# A nanobody against the ferredoxin subunit of 3-phenylpropionate/cinnamic acid dioxygenase

Target, the ferredoxin subunit of a bacterial bifunctional 3-phenylpropionate/cinnamic acid dioxygenase: MSYRVGPADQLPEGEALLVEAKDSGAIEDIAVFHAEDGNFYALQDECTHEVASLSEGWIDGCEVECPLHSSSFDLRTGKVLCMPATKDARTYKVSVVDGNLELDI

Starting nanobody (VHH): QVQLVESGGGLVQAGGSLRLSCAASGIILSYNSLAWYRQDPGKQRALVARINRLGYTKYDDSVKGRFTISRDNAKNTVHLQMNSLKPEDTAVYYCNAFNKRELELYWGQGTQVTVSS

Predicted structure:
């Protein structure tokens, strides 16, 4: 099932968007990232270490750092890269269709 | 209606300084990530500096140590202090605001910065 998020050109490179579960119908909030490689990626929004929003995190290349701690995740795979987080973040498929971001949920 | 208005551009000698300002109406900038971009003729806009809602900054390598982005949430403005200006800094500079909860991106009209040798 796909969910149309909005125009891809409204999400600048190096920024992220919060897609709330109440709007998408997904089981959780999802962060959609425009990584510095020019591609889009999506992860669960909640950091696996503690309650923090990855969409508020700091993007560096294809990685995101949790806003409250040094935990970081690979945007392409969800793989945890730095402690204190020890669990990978759930990934979601995101694509650009007719100029719009679409999530596979 | 949302409007971002840049000011402070102009002609300056190499080694000089300018302070760019961007004032917003119709939105509250404190909810936004803010940035300055530059555009050279025939090219895409390129990031110069960004400041997020928490005050963390990122700069293009070519301007590190010379430019400082800052935000004044009380006055609903964002600024770019441009020091030690070089001819290669000549471009149109745009301010930018992005709301990550609403997927809203706003641009100013741009201000010309010209640095003579």
């Amino acid at each position: 099932m796909s969910y149309r998020v909005g125009p891809a050109d409204q999400l600048p490179e190096g920024e992220a968007l919060l897609v709330e579960a109440k709007d998408s119908g997904a089981i959780e909030d999802i962060a959609v990232f425009h990584a510095e490689d020019g591609n889009f990626y999506a992860l669960q929004d909640e950091c696996t270490h503690e309650v923090a929003s990855l969409s508020e995190g700091w993007i560096d290349g294809c990685e995101v750092e949790c806003p409250l701690h040094s935990s970081s995740f690979d945007l392409r795979t969800g793989k945890v890269l730095c402690m204190p987080a020890t669990k990978d973040a759930r990934t979601y498929k995101v694509s650009v269709v007719d100029g719009n971001l679409e999530l596979d949920i | 209606q949302v409007q971002l208005v840049e000011s402070g551009g102009g002609l300056v000698q190499a080694g000089g300084s300018l302070r760019l300002s961007c004032a917003a109406s119709g939105i509250i900038l404190s909810y936004n990530s803010l940035a300055w971009y530059r555009q050279d003729p025939g090219k895409q806009r390129a990031l110069v500096a960004r400041i997020n809602r928490l005050g963390y900054t990122k700069y293009d390598d070519s301007v590190k140590g010379r430019f400082t982005i800052s935000r004044d949430n009380a006055k609903n403005t964002v600024h770019l202090q441009m020091n030690s200006l070089k001819p290669e800094d000549t471009a149109v500079y745009y301010c930018n605001a992005f709301n990550k909860r609403e997927l809203e991106l706003y641009w100013g009209q741009g201000t010309q910065v010209t640095v003579s040798s």

The site on the target combined a largely hydrophobic patch, formed by Val5, Gly6, Pro7, Gln10, Leu11, Pro12, Leu17 and Leu18, with an acidic surface that included Glu13, Glu15, Glu36, Glu56, Asp60 and Glu65. The target's Trp58 offered an aromatic face among these acids.

In the starting nanobody, CDR3 covered the patch with Phe98, Leu103 and Leu105, while its Lys100 paired with the target's Glu15 and Glu56. CDR2 met the acidic surface with Arg50, Arg53 and Lys58 and laid Tyr56 against the target's Trp58. Ser33 of CDR1 hydrogen-bonded to the target's Glu15. Residues are numbered sequentially along each chain, not by an antibody scheme.

None of these nanobodies was made or assayed, and all structures and binding effects are computed predictions.

## The Pro12 rim and Glu15

Trial 1 changed leucine 105 to methionine in CDR3, which was predicted to diminish binding sharply. The leucine had rested against the target's Gln10 and Pro12, at the rim of the patch. The variant could not be placed on the target with confidence, so there were no new contacts to compare. Methionine is also hydrophobic, but its longer, more flexible chain may have suited this rim poorly. The starting design remained the current lead.

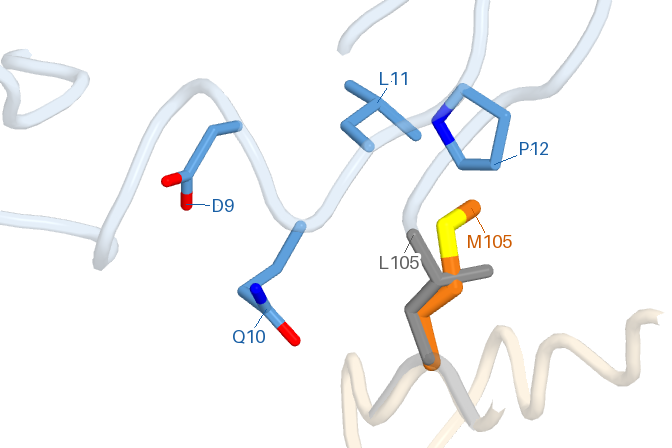
Leucine 105 to methionine, laid onto the earlier design's pose near Gln10 and Pro12, with the old side chain gray, the new one orange and target residues blue. Here and below, any dashes link polar atoms that lie close in one sampled model; the discussion ignores those that don't recur across predictions.

In trial 2, leucine 105 to isoleucine was predicted to diminish binding. Isoleucine kept the contact with the target's Pro12 but no longer reached Gln10. Elsewhere, the nanobody's Lys100 lost its salt bridge to Glu56 and its Leu103 left Val5, although its Leu54 picked up Pro67. Since both hydrophobic replacements fell short, this position seemed to depend on leucine's particular shape.

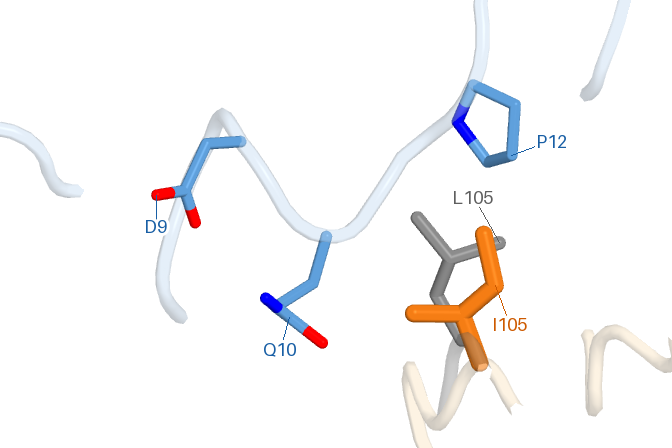
Leucine 105 to isoleucine, beside the target's Asp9, Gln10 and Pro12.

Trial 3 took arginine 50 to histidine in CDR2, and predicted binding was diminished. The arginine had packed against the target's Glu15, formed a salt bridge with it and hydrogen-bonded to the backbone of Glu13. Histidine still touched Glu15 and hydrogen-bonded to it, but the salt bridge and the link to Glu13 were gone. A shorter, mostly neutral side chain was probably a poorer partner for this acidic stretch.

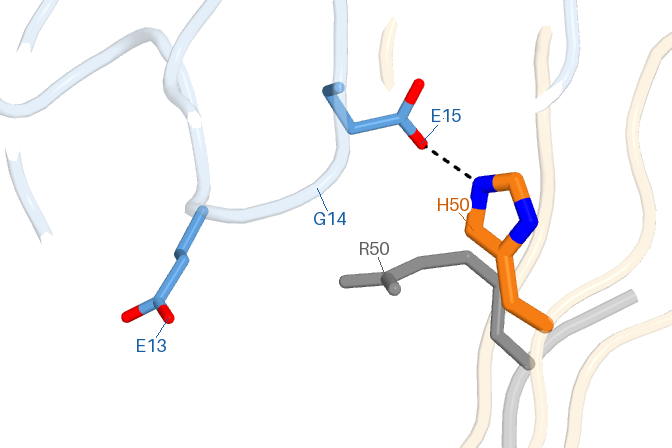
Arginine 50 to histidine, with the target's Glu13, Gly14 and Glu15.

## The hydrophobic patch and the Trp58 face

Trial 4 substituted leucine 103 to arginine in CDR3 and was predicted to diminish binding. The leucine had sat in the middle of the patch, touching the target's Val5, Gly6, Pro7, Gln10, Leu11 and Leu17. Arginine packed only against Leu17, though it hydrogen-bonded to the backbones of Val5 and Leu18.

The nanobody's Lys100 also lost its backbone pairing with Leu18, its Arg50 shifted from Glu15 to Gly14 and Glu36, and its Lys58 gained a salt bridge to Asp60. The new polar contacts apparently did not make up for the lost nonpolar surface.

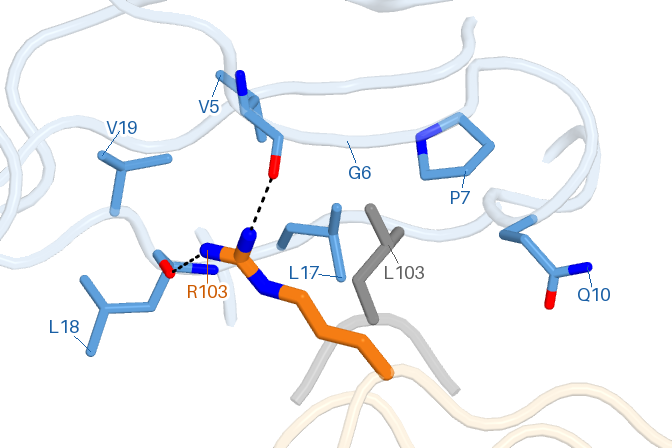
Leucine 103 to arginine, among the target's Val5, Gly6, Pro7, Gln10, Leu17 and Leu18.

Phenylalanine 98 to alanine, the CDR3 substitution of trial 5, was predicted to diminish binding severely. The ring had lain across the target's Leu11, Pro12 and Glu15, where the patch met the acidic surface. No reliable complex emerged with alanine, whose methyl group could presumably fill little of that space.

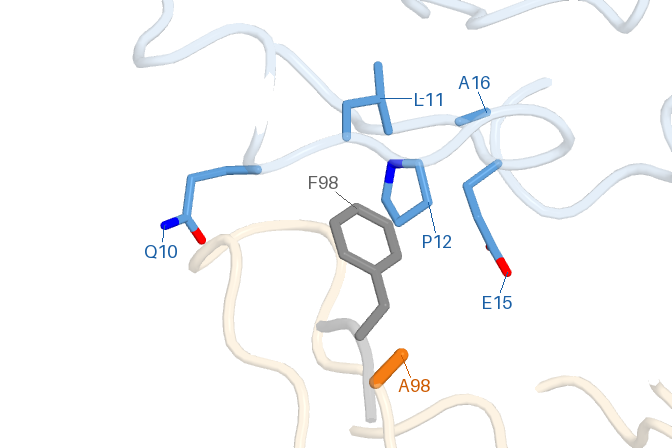
Phenylalanine 98 to alanine, facing the target's Leu11, Pro12 and Glu15.

Trial 6 changed tyrosine 56 to valine in CDR2 and left predicted binding essentially unchanged. Both side chains packed against the target's Trp58, which suggested that this contact did not need an aromatic partner. With no gain, the current lead kept its tyrosine.

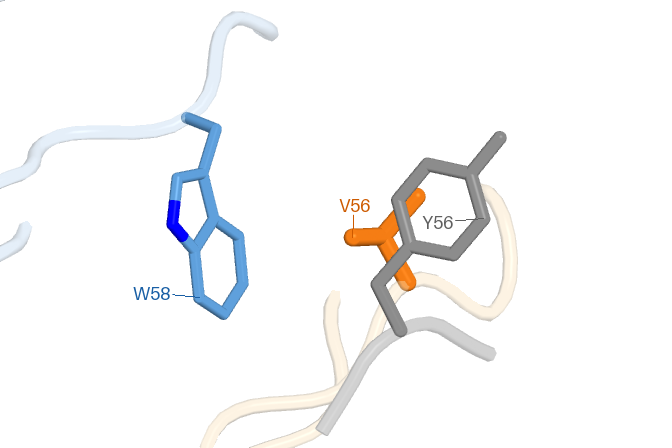
Tyrosine 56 to valine, next to the target's Trp58.

For trial 7, phenylalanine 98 to methionine, the prediction was diminished binding. Methionine reached the same target residues as the ring: Leu11, Pro12 and Glu15. The nanobody's Lys100 lost its salt bridge to Glu56 and gained a hydrogen bond to the backbone of Ala16, while its Arg53 and Leu54 added packing against Glu56 and Pro67, respectively. Methionine's bulk may explain why it fared better than alanine, but a flexible chain seemed an incomplete substitute for a flat, rigid ring.

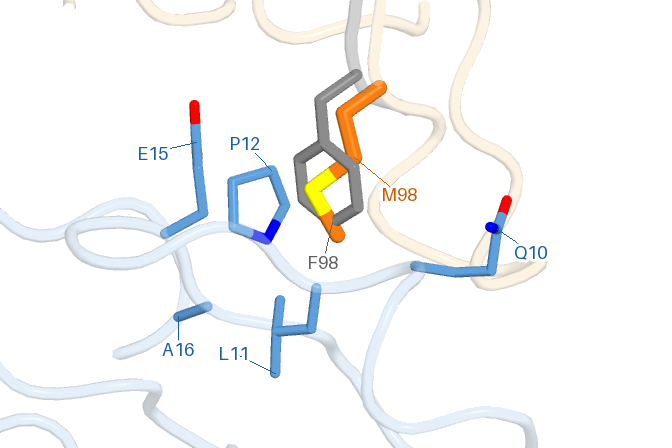
Phenylalanine 98 to methionine, against the target's Leu11, Pro12 and Glu15.

## Glu15, Glu56 and the adjoining patch

Trial 8 combined arginine 50 to glycine with lysine 100 to histidine, and the pair was predicted to diminish binding greatly. Both original side chains had formed salt bridges with the target's Glu15. The lysine had also bridged to Glu56, hydrogen-bonded to the backbone of Ser55 and paired its own backbone with that of Leu18. The variant had no dependable binding pose. Removing two positive charges from an acidic interface was a plausible cause, but the share of each substitution could not be separated.

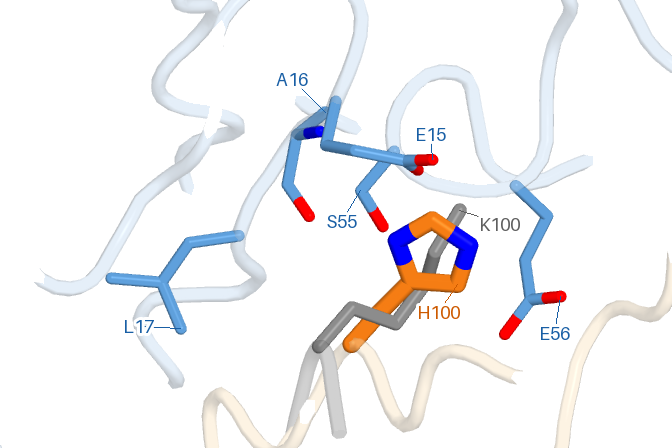
Lysine 100 to histidine, near the target's Glu15, Ser55 and Glu56.

In trial 9, leucine 103 to isoleucine was predicted to diminish binding steeply. Isoleucine held on to the target's Val5 and Leu17 but lost Gly6, Pro7, Gln10 and Leu11. The nanobody's Lys100 again gave up its salt bridge to Glu56 and bonded to the backbone of Ala16. Isoleucine branches right beside the backbone, which may have kept it from settling into the patch. It fared worse than even arginine, so hydrophobicity alone was evidently not enough.

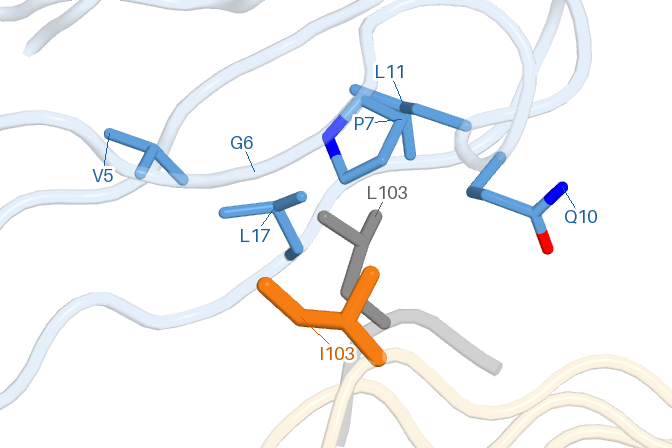
Leucine 103 to isoleucine, among the target's Val5, Gly6, Pro7, Gln10, Leu11 and Leu17.

Trial 10 changed lysine 100 to arginine and was predicted to boost binding. Arginine kept the backbone pairing with the target's Leu18 and the salt bridge to Glu56. It gave up the bridge to Glu15, but hydrogen-bonded to Ser55 and packed against both Ser55 and Glu56. Its broad guanidinium group probably suited this spot by supplying contact surface as well as charge.

In CDR2, Arg50 moved from the target's Glu15 to Gly14 and Glu36, and Lys58 gained a salt bridge to Asp60. This variant became the current lead.

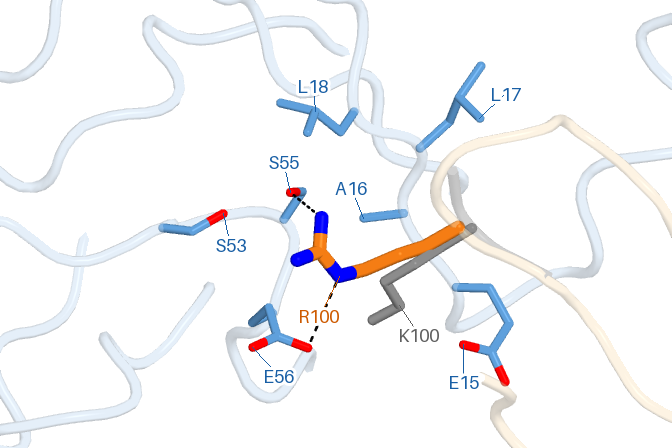
Lysine 100 to arginine, with the target's Glu15, Leu18, Ser55 and Glu56.

Trial 11, phenylalanine 98 to proline, was predicted to diminish binding drastically. The ring's contacts with the target's Leu11, Pro12 and Glu15 had no counterpart, because the variant yielded no trustworthy complex. Like alanine, proline probably lacked the reach, and it may also have distorted the base of CDR3.

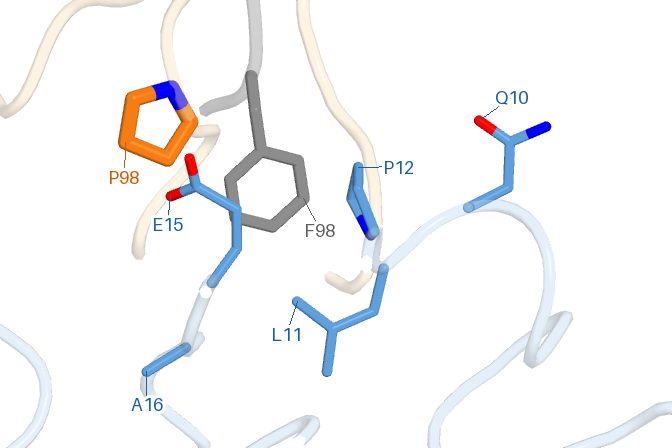
Phenylalanine 98 to proline, opposite the target's Leu11, Pro12 and Glu15.

Serine 33 to proline in CDR1 followed in trial 12, and predicted binding was greatly diminished. The serine had hydrogen-bonded to the target's Glu15, whereas the variant could not be docked convincingly. Proline cannot donate a hydrogen bond and also constrains the backbone, and either effect could have been responsible.

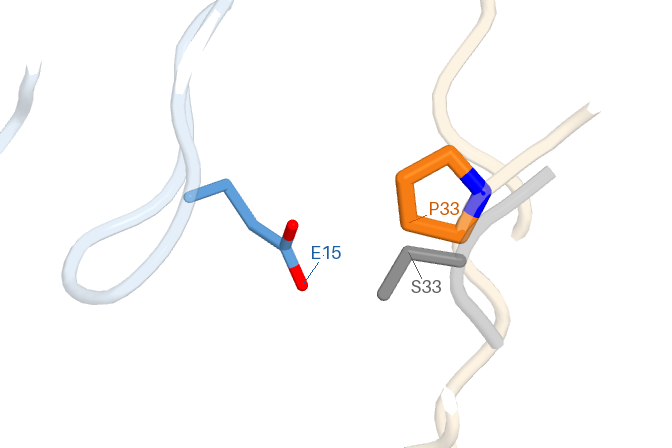
Serine 33 to proline, beside the target's Glu15.

## The patch around Val5 and Gln10

Trial 13 changed leucine 103 to threonine, which was predicted to diminish binding sharply. In the current lead, the leucine touched the target's Val5, Gly6, Gln10, Leu11 and Leu17, and threonine retained only Gln10. The nanobody's Leu105 lost Gln10, its Arg50 returned from Glu36 to Glu15, and its Asn52 traded packing on Trp58 for a hydrogen bond to the backbone of Glu56. Threonine shares isoleucine's early branch and is smaller and polar, so it probably could not cover the patch.

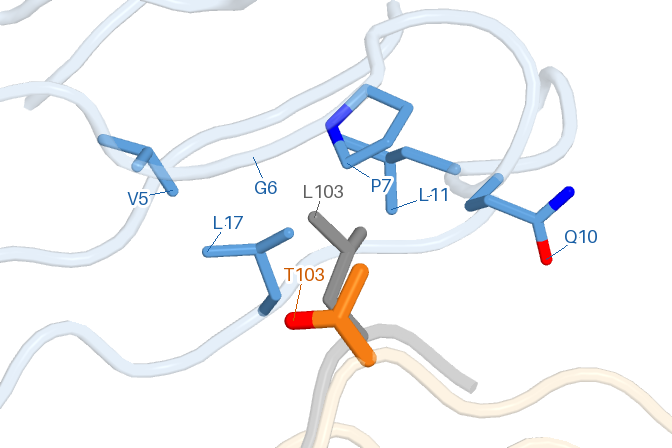
Leucine 103 to threonine, among the target's Val5, Gly6, Gln10, Leu11 and Leu17.

Trial 14 paired threonine 57 to isoleucine in CDR2 with leucine 103 to phenylalanine, and together they were predicted to boost binding. Position 57 only grazed the target's Trp58 with either side chain. Phenylalanine kept all the leucine's contacts, added the target's Pro7 and formed a hydrogen bond from its own backbone to Gln10. The nanobody's Arg50 exchanged its salt bridge with Glu36 for packing and a salt bridge with Glu15.

The contacts suggested that a broad ring suited the patch, but neither substitution was tried alone, so the gain could be credited only to the pair. Both were carried into the current lead.

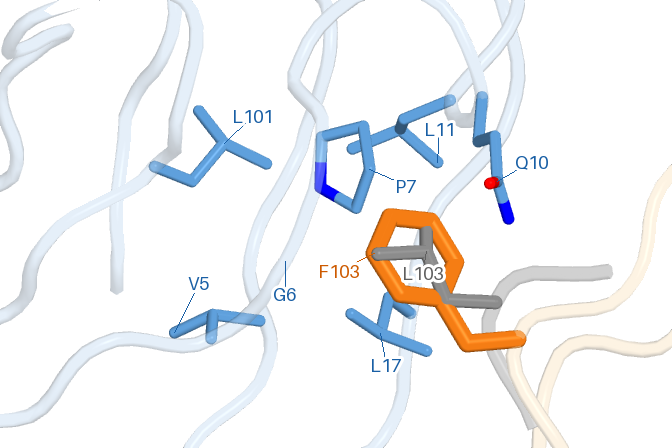
Leucine 103 to phenylalanine, over the target's Val5, Gly6, Pro7, Gln10, Leu11 and Leu17.

In trial 15, phenylalanine 98 to leucine together with leucine 105 to asparagine was predicted to diminish binding heavily. Leucine at 98 touched only the target's Glu15, losing Leu11 and Pro12. Asparagine at 105 stayed against Pro12 but replaced the packing on Gln10 with a hydrogen bond to its backbone.

The nanobody's Arg100 gained bonds to Glu15 and Ala16, and its Asn52 gained one to Glu56, while its Arg50 and Lys58 lost their links to Glu13 and Asp60, respectively. Thinner hydrophobic cover around the target's Pro12 was a likely cause, though it could not be assigned to either substitution alone.

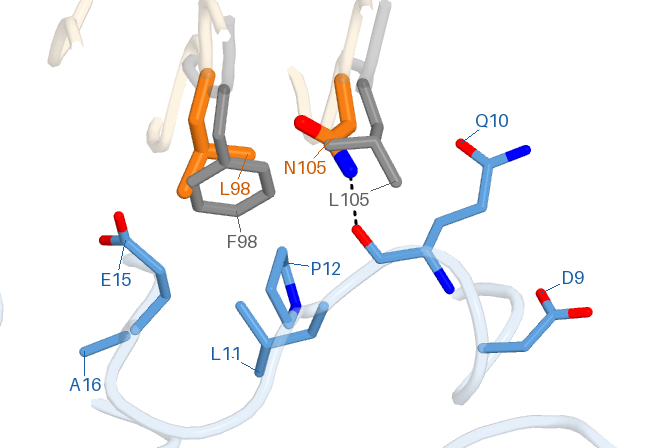
Phenylalanine 98 to leucine and leucine 105 to asparagine, around the target's Gln10, Leu11, Pro12 and Glu15.

## The acidic surface and the neighbouring CDR3 contacts

Trial 16 made two substitutions, arginine 53 to lysine in CDR2 and arginine 100 to lysine, and predicted binding was greatly diminished. Lysine at 53 preserved the salt bridge to the target's Glu56. Lysine at 100 bridged to Glu15 and bonded to the backbone of Ser55, but lost the Glu56 salt bridge, the packing on Ser55 and Glu56, and the backbone pairing with Leu18. Net charge was unchanged, so side-chain shape appeared to matter. The result agreed with trial 10, although a contribution from position 53 could not be excluded.

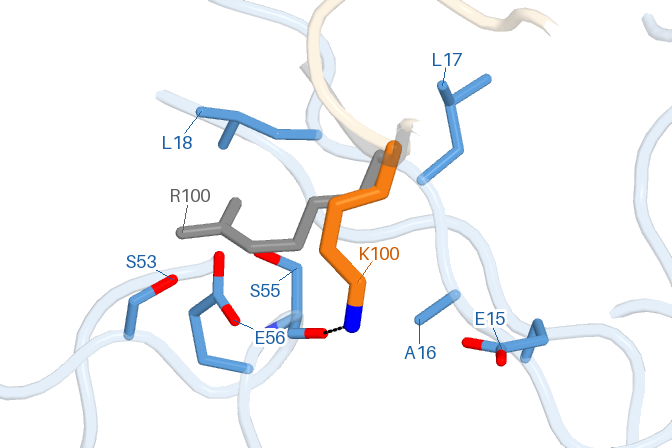
Arginine 100 to lysine, with the target's Glu15, Leu18, Ser55 and Glu56.

Tyrosine 56 to arginine, in trial 17, was predicted to boost binding. Arginine still packed against the target's Trp58 and added a salt bridge to Glu65. Since valine had done about as well as tyrosine here, the new charge pair was the likeliest source of the gain. Arginine's long chain can lie along an aromatic ring while its tip reaches a nearby acid. The substitution joined the current lead.

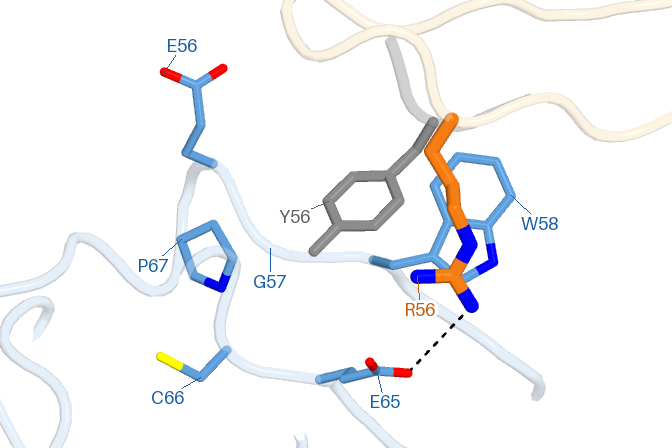
Tyrosine 56 to arginine, alongside the target's Trp58 and Glu65.

Trial 18 combined arginine 50 to glycine with phenylalanine 103 to glutamine and was predicted to diminish binding severely. The arginine had engaged the target's Glu13, Gly14 and Glu15, and the phenylalanine had covered the centre of the patch. No credible pose was found for the variant. It probably weakened both the charged and the hydrophobic parts of the interface, in unknown proportions, and the current lead stood.

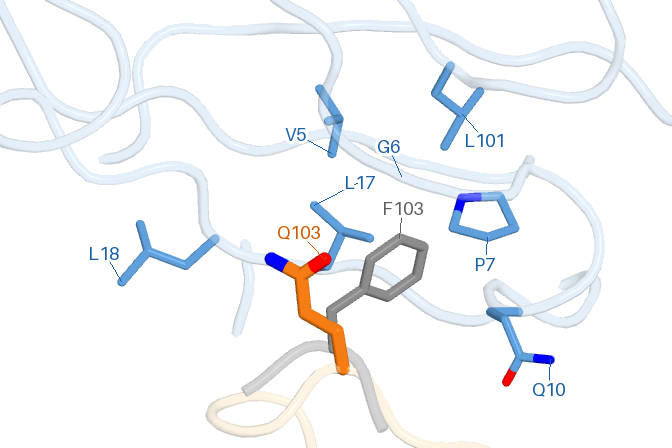
Phenylalanine 103 to glutamine, among the target's Val5, Gly6, Pro7, Gln10 and Leu17.

## The resulting complex

The best design overall came from trial 17. It carried tyrosine 56 to arginine, threonine 57 to isoleucine, lysine 100 to arginine and leucine 103 to phenylalanine. It was predicted to bind far better than the starting nanobody, and its interface was modelled with confidence.

Final nanobody: QVQLVESGGGLVQAGGSLRLSCAASGIILSYNSLAWYRQDPGKQRALVARINRLGRIKYDDSVKGRFTISRDNAKNTVHLQMNSLKPEDTAVYYCNAFNRREFELYWGQGTQVTVSS

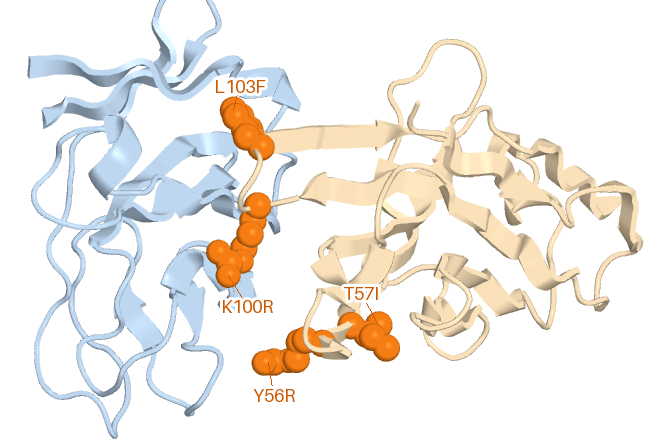
The whole final complex, with the target pale blue, the nanobody pale orange and the side chains that differ from the start shown as orange spheres.

## What the target wants from a binder

On the hydrophobic patch, the predictions favored large, well-fitting nonpolar side chains from CDR3. Phe98 covered the target's Leu11, Pro12 and Glu15, and no replacement matched it. Position 103 accepted leucine or phenylalanine across Val5, Gly6, Pro7, Gln10, Leu11 and Leu17, with the ring present in the best design. Leucine was preferred at 105, against Gln10 and Pro12.

On the acidic surface, the predictions favored long, positively charged side chains: arginine at 50 for the target's Glu13 and Glu15, at 100 for Ser55 and Glu56, and at 56 for Trp58 and Glu65. The best design also kept Ser33 on the target's Glu15, Arg53 on Glu56 and Lys58 on Glu36 and Trp58. The value of its Ile57 remained unresolved.

The predictions argued against small or flexible side chains at 98, beta-branched or charged ones at 103, proline at 33 or 98, and removing positive charge at 50. They also argued against assuming that similar residues were interchangeable, since leucine to isoleucine diminished predicted binding at both 103 and 105.